The helical face of this Rhizobiaceae nodulation protein poses a mixed chemical problem. It is crowded with acidic side chains, with hydrophobic ones lying among them, so a binder has to cover nonpolar surface without leaving carboxylates stripped of water and short of partners.

Target sequence: MDEDATAAISRFPDRSRAIRDLMAHNDGFRDMCSDLAVAEAELQKWRTSADPRRDRRIDEYLVLVEELAVEIANTLDAAAVVPFPKR

Starting nanobody (VHH): EVQLVESGGRLVRTGGSLRLSCAASGFTFSDYAMGWFRQAPGKEREVVAAINRSGSFTWHADFVKGRFTISRDNAKNTVYLQMNSLKPEDTAVYYCAARKYIENLELADYWGQGTQVTVSS

In silico complex, binder last:
């Protein structure tokens, strides 16, 4: 598992198997997970920044992270209809 | 040399539709997130829509949601903006932009020269 999955697994720890399975077979899902990892890393950089734009940048990255997380969750939920067996 | 070349901007009536294209060259297009921006006279440039490298994630500004759709064709090195239900307030120069990742597209590595869209009442 590459580092692209770490952010998604950290955010959805109870779904780590489903995340790994989709990462292996779905290039678009892998791309979204990579985007989430980069966005969270940028958010962390801005939280420790002395730049006057810090608060605006934090707000922008929080919105992006949340929207990516929602789309990742939607993709996991859609995949659960077929490839993810019952609990 | 990196180039982003927008096309398709023209005069249309309110309620009309346009499709903008942005042809990319000089870089590995599929490694870049793409965005459309617009700037009306006297206003700041604003992001209209963005799409990640594979096209699996798209984002649209609230003021265009439901009317505009960003898409890309990585085989043709082209990003598109389908613009429906156009309003006079959509009048602006539209720019495409490229950045390695979808976040902070206003800090894009590459910008096009823009294409004028004018919506008459």
């Amino acid at each position: 598992m590459d580092e692209d999955a770490t952010a998604a697994i950290s955010r959805f720890p109870d779904r780590s198997r489903a995340i790994r399975d989709l990462m292996a077979h779905n290039d678009g899902f892998r791309d979204m997970c990579s985007d989430l990892a980069v966005a969270e890393a940028e958010l962390q950089k801005w939280r420790t920044s002395a730049d006057p734009r810090r608060d605006r940048r934090i707000d922008e990255y929080l919105v992006l992270v949340e929207e990516l997380a929602v789309e990742i969750a939607n993709t996991l939920d859609a995949a659960a209809v077929v490839p993810f067996p019952k609990r | 040399e990196v180039q982003l070349v927008e096309s398709g901007g023209r005069l249309v009536r309110t309620g009309g539709s346009l499709r903008l294209s942005c042809a990319a060259s000089g870089f590995t297009f599929s490694d870049y997130a793409m965005g459309w921006f617009r700037q009306a006279p006297g206003k700041e440039r604003e992001v209209v829509a963005a799409i990640n490298r594979s096209g699996s994630f798209t984002w649209h500004a609230d003021f265009v949601k439901g009317r505009f759709t960003i898409s890309r064709d990585n085989a043709k090195n082209t990003v598109y903006l389908q613009m429906n239900s156009l309003k006079p307030e959509d009048t602006a120069v539209y720019y495409c932009a490229a950045r390695k990742y979808i976040e902070n597209l206003e800090l894009a590595d590459y910008w096009g020269q823009g294409t004028q869209v004018t919506v008459s009442s």

Every structure and binding effect here is computed rather than measured. Numbering runs sequentially along each chain and follows no antibody scheme.

At the start, the binder's CDR2 loop sets Asn52, Arg53 and Ser54 around target Asp31, with Phe57 against target Met32 and Leu68. Its CDR3 loop reaches target Val38, Arg57, Tyr61 and Leu64. Each round mutates the running best, initially this design.

The first round changes binder arginine 53 and serine 54 to asparagine. Both hydrogen-bond to target Asp31, and the arginine also forms a salt bridge with it and a hydrogen bond to Ser34. This variant is predicted to bind less avidly than the running best. No reliable pose emerges, but removing a positive charge beside Asp31 is a plausible cost.

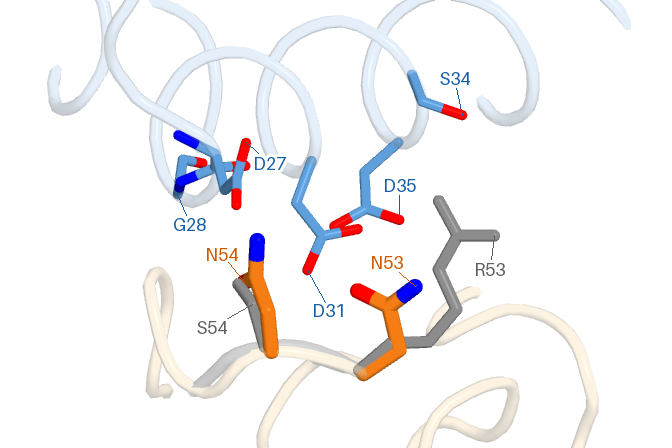
Asparagines 53 and 54 are overlaid on the earlier pose near target Asp31 and Ser34, with old side chains gray, new ones orange and target residues blue. The close-ups each come from a single predicted structure, whose polar contacts are dashed; a bond that most other predictions lack is treated as absent in the text.

The next round pairs asparagine 52 to leucine with asparagine 104 to phenylalanine. Asn52 hydrogen-bonds to target Asp31 and Asp35, and Asn104 to target Tyr61. With these mutations, the complex is expected to be less stable. Its geometry is uncertain, though leucine cannot replace the amide's hydrogen bonds to the aspartates.

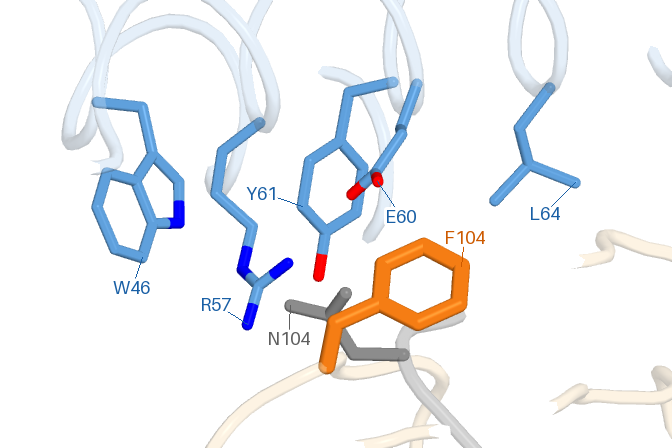
Asparagine 104 to phenylalanine is shown near target Arg57 and Tyr61.

Asparagine 52 to aspartate alters the same partner of target Asp31 and Asp35, alongside leucine 107 to isoleucine, at a position with no lasting contact. The predicted call is reduced binding. The variant cannot be placed with confidence, but a third carboxylate would probably repel the target's two.

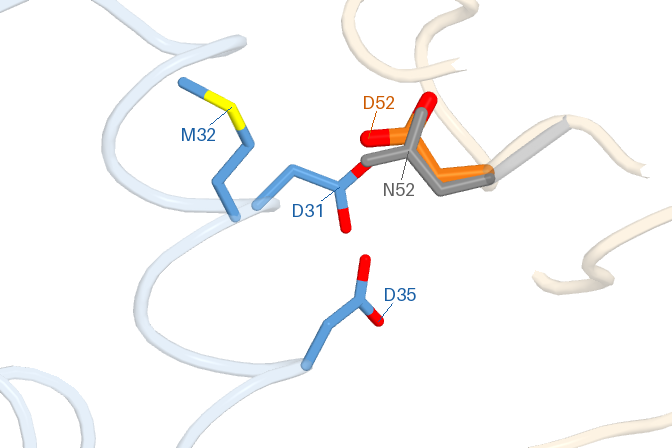
Asparagine 52 to aspartate is overlaid on the earlier pose by target Asp31 and Asp35.

Glycine 55 to leucine comes with serine 56 to arginine. The glycine grazes target Asp31, while the serine hydrogen-bonds to the backbone of target Gly28 and rests against Gly28 and Met32. This sequence is predicted to bind more loosely. Its contacts are unresolved; two bulky residues may crowd a turn that runs close to the helix.

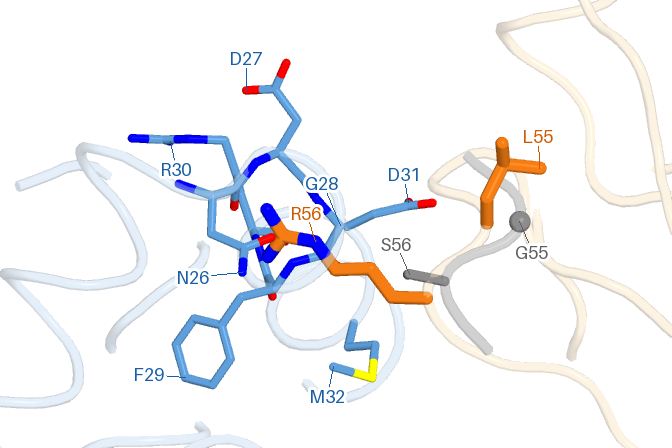
Leucine 55 and arginine 56 are overlaid on the earlier pose near target Gly28, Asp31 and Met32.

Glutamate 103 to lysine reverses the charge of a residue lying against target Tyr61. The lysine variant is expected to bind less avidly than the running best. There is no dependable structure to explain why, but positive charge alone evidently does not guarantee a gain on this acidic surface.

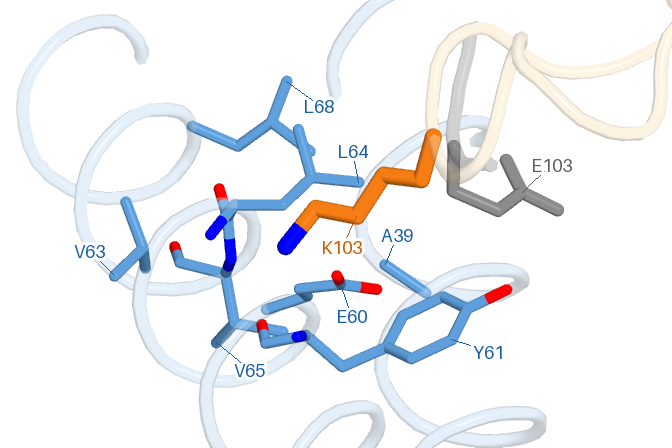
Glutamate 103 to lysine is overlaid on the earlier pose near target Tyr61 and Leu64.

Another round combines phenylalanine 57 to isoleucine with glutamate 103 to isoleucine. The ring contacts target Met32, Glu67, Leu68 and Glu71, and the glutamate meets Tyr61. With both isoleucines, the modelled complex is less stable. The pose is doubtful, but a smaller, branched residue probably covers less of the ring's broad patch.

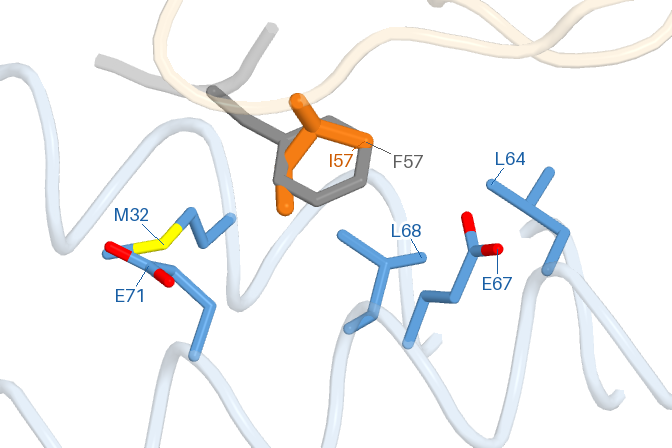
Phenylalanine 57 to isoleucine is shown among target Met32, Glu67 and Leu68.

Asparagine 52 to histidine and phenylalanine 57 to tyrosine alter the contacts with the target's aspartate pair and its Met32 patch, respectively. The prediction is reduced binding. No clear arrangement results. Histidine may fit the aspartates poorly, or the added hydroxyl may be costly to bury.

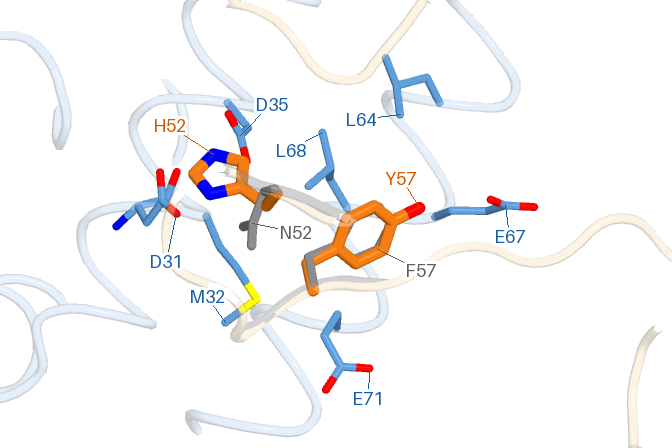
Histidine 52 and tyrosine 57 are overlaid on the earlier pose near target Met32, Asp35 and Leu68.

Arginine 53 to tyrosine and asparagine 104 to valine replace the salt bridge to target Asp31 and the hydrogen bond to target Tyr61. The resulting sequence is computed to bind more loosely. Its placement is unsure, though the result again fits a need for positive charge near Asp31.

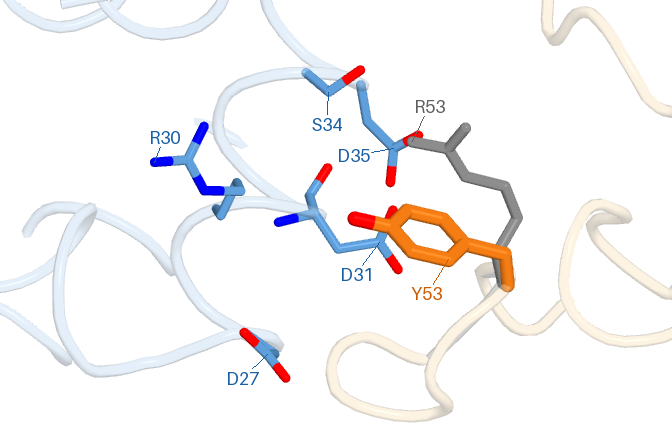
Arginine 53 to tyrosine is overlaid on the earlier pose by target Asp31 and Ser34.

Serine 56 to methionine, beside target Gly28 and Met32, accompanies glutamate 106 to aspartate. Glu106 forms a salt bridge with target Arg57 but sits near the like charge of Glu60. This variant is predicted to bind less avidly than the running best. Without a trustworthy pose, methionine's bulk and aspartate's shorter reach both remain possible causes.

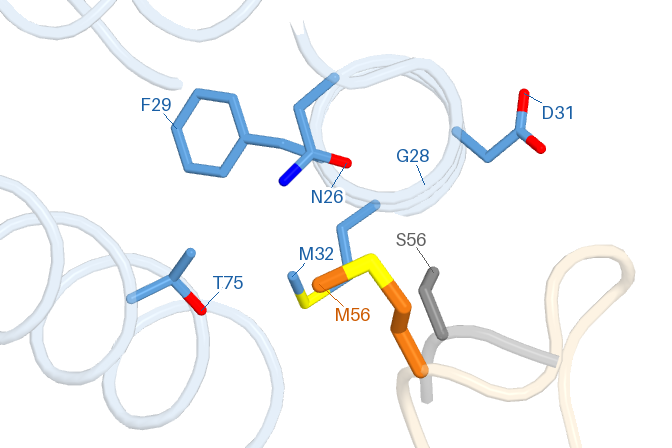
Serine 56 to methionine is shown near target Gly28 and Met32.

Phenylalanine 57 to tryptophan enlarges the ring on target Met32 and Leu68, while asparagine 104 to aspartate puts a charge on the partner of target Tyr61. Given both mutations, the complex is expected to be less stable. The new contacts are unknown. The indole may be too large, or the carboxylate unwelcome near target Glu60.

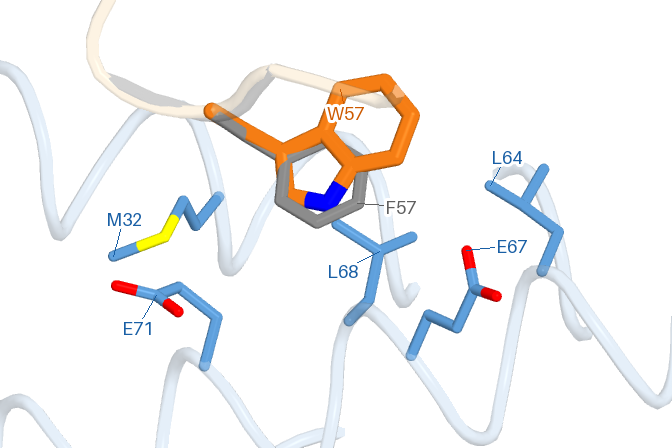
Phenylalanine 57 to tryptophan is overlaid on the earlier pose among target Met32, Leu64 and Leu68.

Still on the starting design, asparagine 104 to glycine removes the side chain bonded to target Tyr61, and leucine 107 to aspartate replaces one with no regular partner. This variant is predicted to bind more avidly, and it becomes the running best. Asp107 forms a salt bridge with target Arg57, while Gly104 only brushes Tyr61. The new charge pair probably helps, and glycine may let the loop settle, but their contributions cannot be separated.

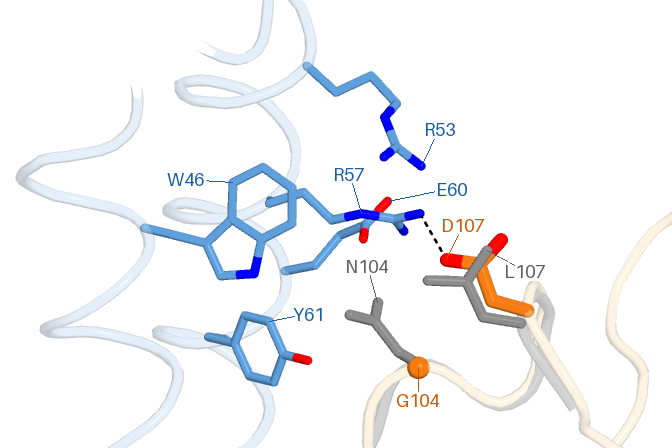
Asparagine 104 to glycine and leucine 107 to aspartate are shown with target Arg57 and Tyr61.

Glutamate 103 to valine and glutamate 106 to phenylalanine remove two acids, one against target Tyr61 and the other paired with Arg57 near Glu60. The complex is predicted to be more stable, and both mutations carry forward. Val103 nestles against target Ala39, Tyr61 and Leu64. Phe106 lies across Arg57, Glu60 and Tyr61, with a backbone hydrogen bond to Arg57. Wider nonpolar contact and less repulsion plausibly outweigh the lost salt bridge. Elsewhere, binder Ile102 shifts from target Leu64 to Asp35, and binder Ser54 loses its backbone bond to Asp31.

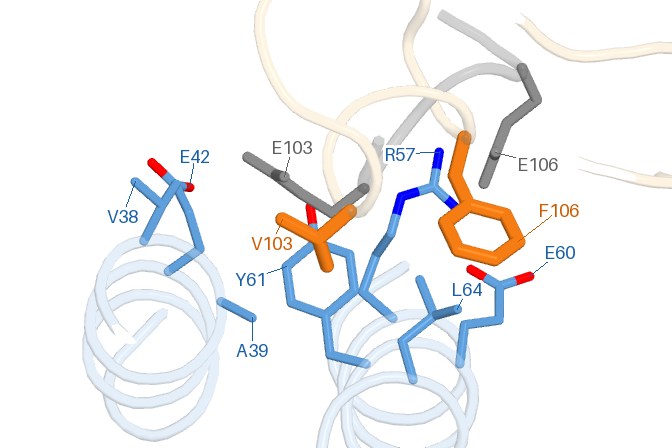
Glutamate 103 to valine and glutamate 106 to phenylalanine are shown with target Arg57, Tyr61 and Leu64.

Serine 56 to leucine is now joined by phenylalanine 57 to isoleucine. The serine bonds to the backbone of target Gly28, and the ring reaches Leu64 as well as Met32, Glu67, Leu68 and Glu71. This sequence is predicted to bind far more loosely. It has no settled pose, but loss of the ring's wide coverage is again a reasonable suspect.

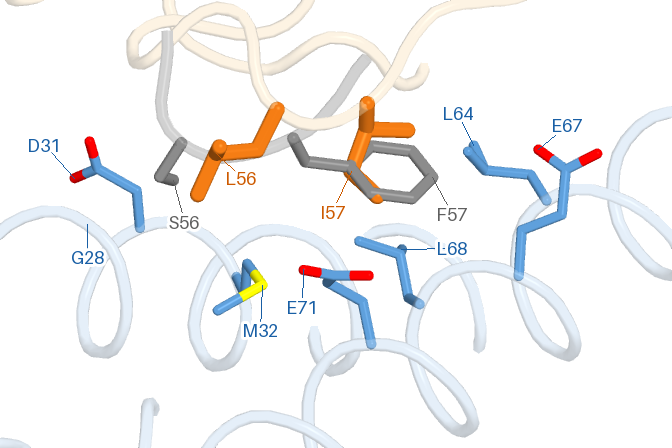
Serine 56 to leucine and phenylalanine 57 to isoleucine are shown near target Gly28, Met32 and Leu68.

Serine 56 to valine, on its own, removes the hydroxyl that bonds to target Gly28. The variant is expected to bind about as well as the running best, which keeps its serine. Valine rests on target Gly28 and Met32, suggesting that compact nonpolar contact can stand in for the hydrogen bond.

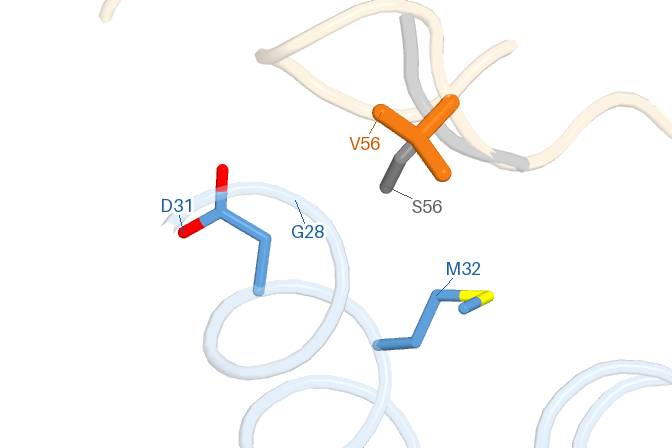
Serine 56 to valine is shown beside target Gly28, Asp31 and Met32.

Phenylalanine 57 to histidine and phenylalanine 106 to lysine replace the ring on the target's Met32 patch and the one across Arg57, Glu60 and Tyr61. With these mutations, the complex is expected to be far less stable. No firm contacts can be assigned. Both replacements are more polar and probably suit these surfaces poorly, and lysine may also repel target Arg57.

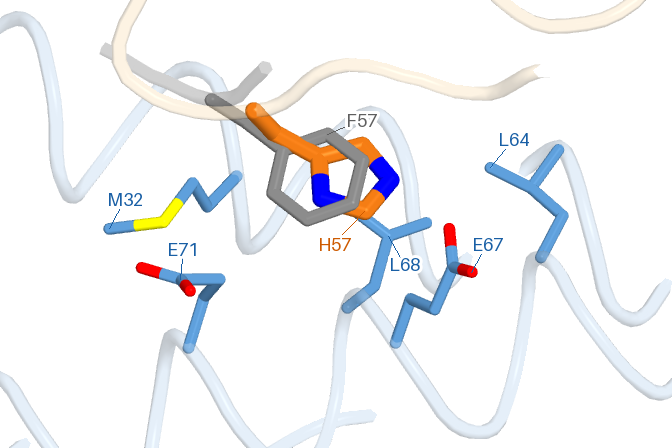
Phenylalanine 57 to histidine is shown among target Met32, Leu64 and Leu68.

Isoleucine 102 to asparagine changes a hydrocarbon side chain that now presses against target Asp35. The predicted call is enhanced binding, and the mutation joins the running best. Asn102 hydrogen-bonds to Asp35 and to both the backbone and side chain of target Ser34, while touching Val38. An amide probably repays these polar groups for lost water as isoleucine cannot. Binder Val103 also gains contact with Asp35 and leaves Ala39, while binder Ser54 and Tyr101 lose their packing against target Asp31 and Val38, respectively.

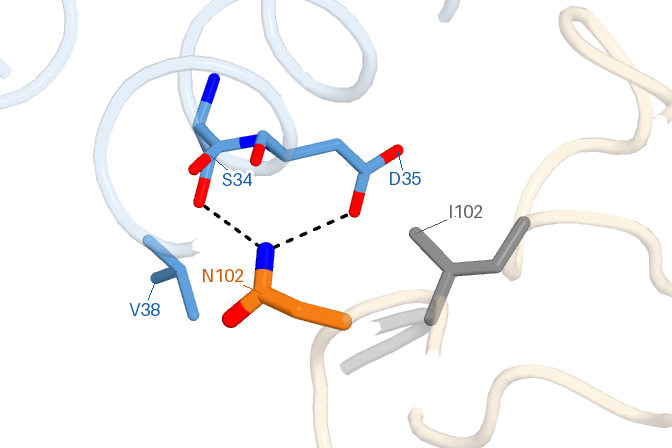
Isoleucine 102 to asparagine is shown by target Ser34, Asp35 and Val38, with the old binder overlaid on the new pose.

Phenylalanine 57 to serine takes the ring away from target Met32, Leu64, Glu67, Leu68 and Glu71. The sequence is computed to bind far more loosely. Although no credible pose results, this round isolates position 57, and serine is presumably too small and polar to cover the patch.

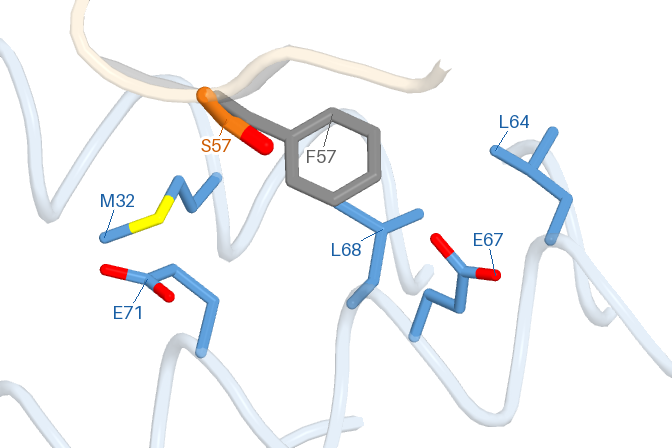
Phenylalanine 57 to serine is overlaid on the earlier pose among target Met32, Leu64 and Leu68.

Asparagine 52 to tyrosine replaces an amide that, in the running best, hydrogen-bonds to target Asp35. This variant is predicted to bind far less avidly. Its structure is uncertain, but the large ring probably breaks that bond and crowds a snug polar site.

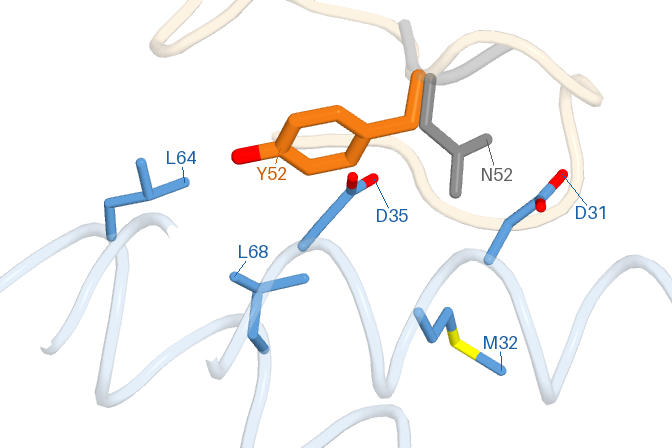
Asparagine 52 to tyrosine is shown near target Asp31, Met32 and Asp35.

The best design overall carries isoleucine 102 to asparagine, glutamate 103 to valine, asparagine 104 to glycine, glutamate 106 to phenylalanine and leucine 107 to aspartate, all in CDR3. It is predicted to bind far better than the start, and its interface is modelled with confidence.

Final sequence: EVQLVESGGRLVRTGGSLRLSCAASGFTFSDYAMGWFRQAPGKEREVVAAINRSGSFTWHADFVKGRFTISRDNAKNTVYLQMNSLKPEDTAVYYCAARKYNVGLFDADYWGQGTQVTVSS

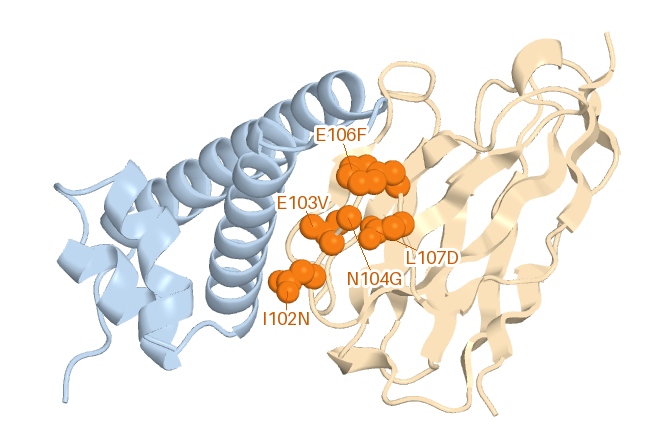
The final complex has the target in pale blue and the binder in pale orange, with side chains that differ from the start as orange spheres.

The predictions favor a CDR2 that keeps phenylalanine at 57, over target Met32, Leu64 and Leu68, and asparagine at 52, bonded to target Asp35. Every variant altering either fares worse, and a single mutation at each causes a large predicted loss. Arg53 and Ser54 appear to suit target Asp31, though they are tested only in paired mutations. Position 56 accepts serine or valine beside target Gly28.

In CDR3, the predictions favor an amide at 102 for target Ser34 and Asp35, a small hydrophobic residue at 103 for Leu64, and an aromatic ring at 106 across Arg57, Glu60 and Tyr61. Gly104 and Asp107 are supported only as a pair, and the Asp107 salt bridge is not among the final contacts. In that model, binder Leu105 also meets target Leu64, while framework Glu44 and Lys65 pair with target Arg56 and Glu67, respectively; none of these three is tested by mutation.

The predictions argue against bulk or negative charge at 52, any of the tested substitutes for Phe57, and lysine at 103. Less directly, they also discourage large residues at 55 and 56. They favor hydrogen-bond donors placed at the target's aspartates, with nonpolar side chains covering its methionine, leucines and tyrosine.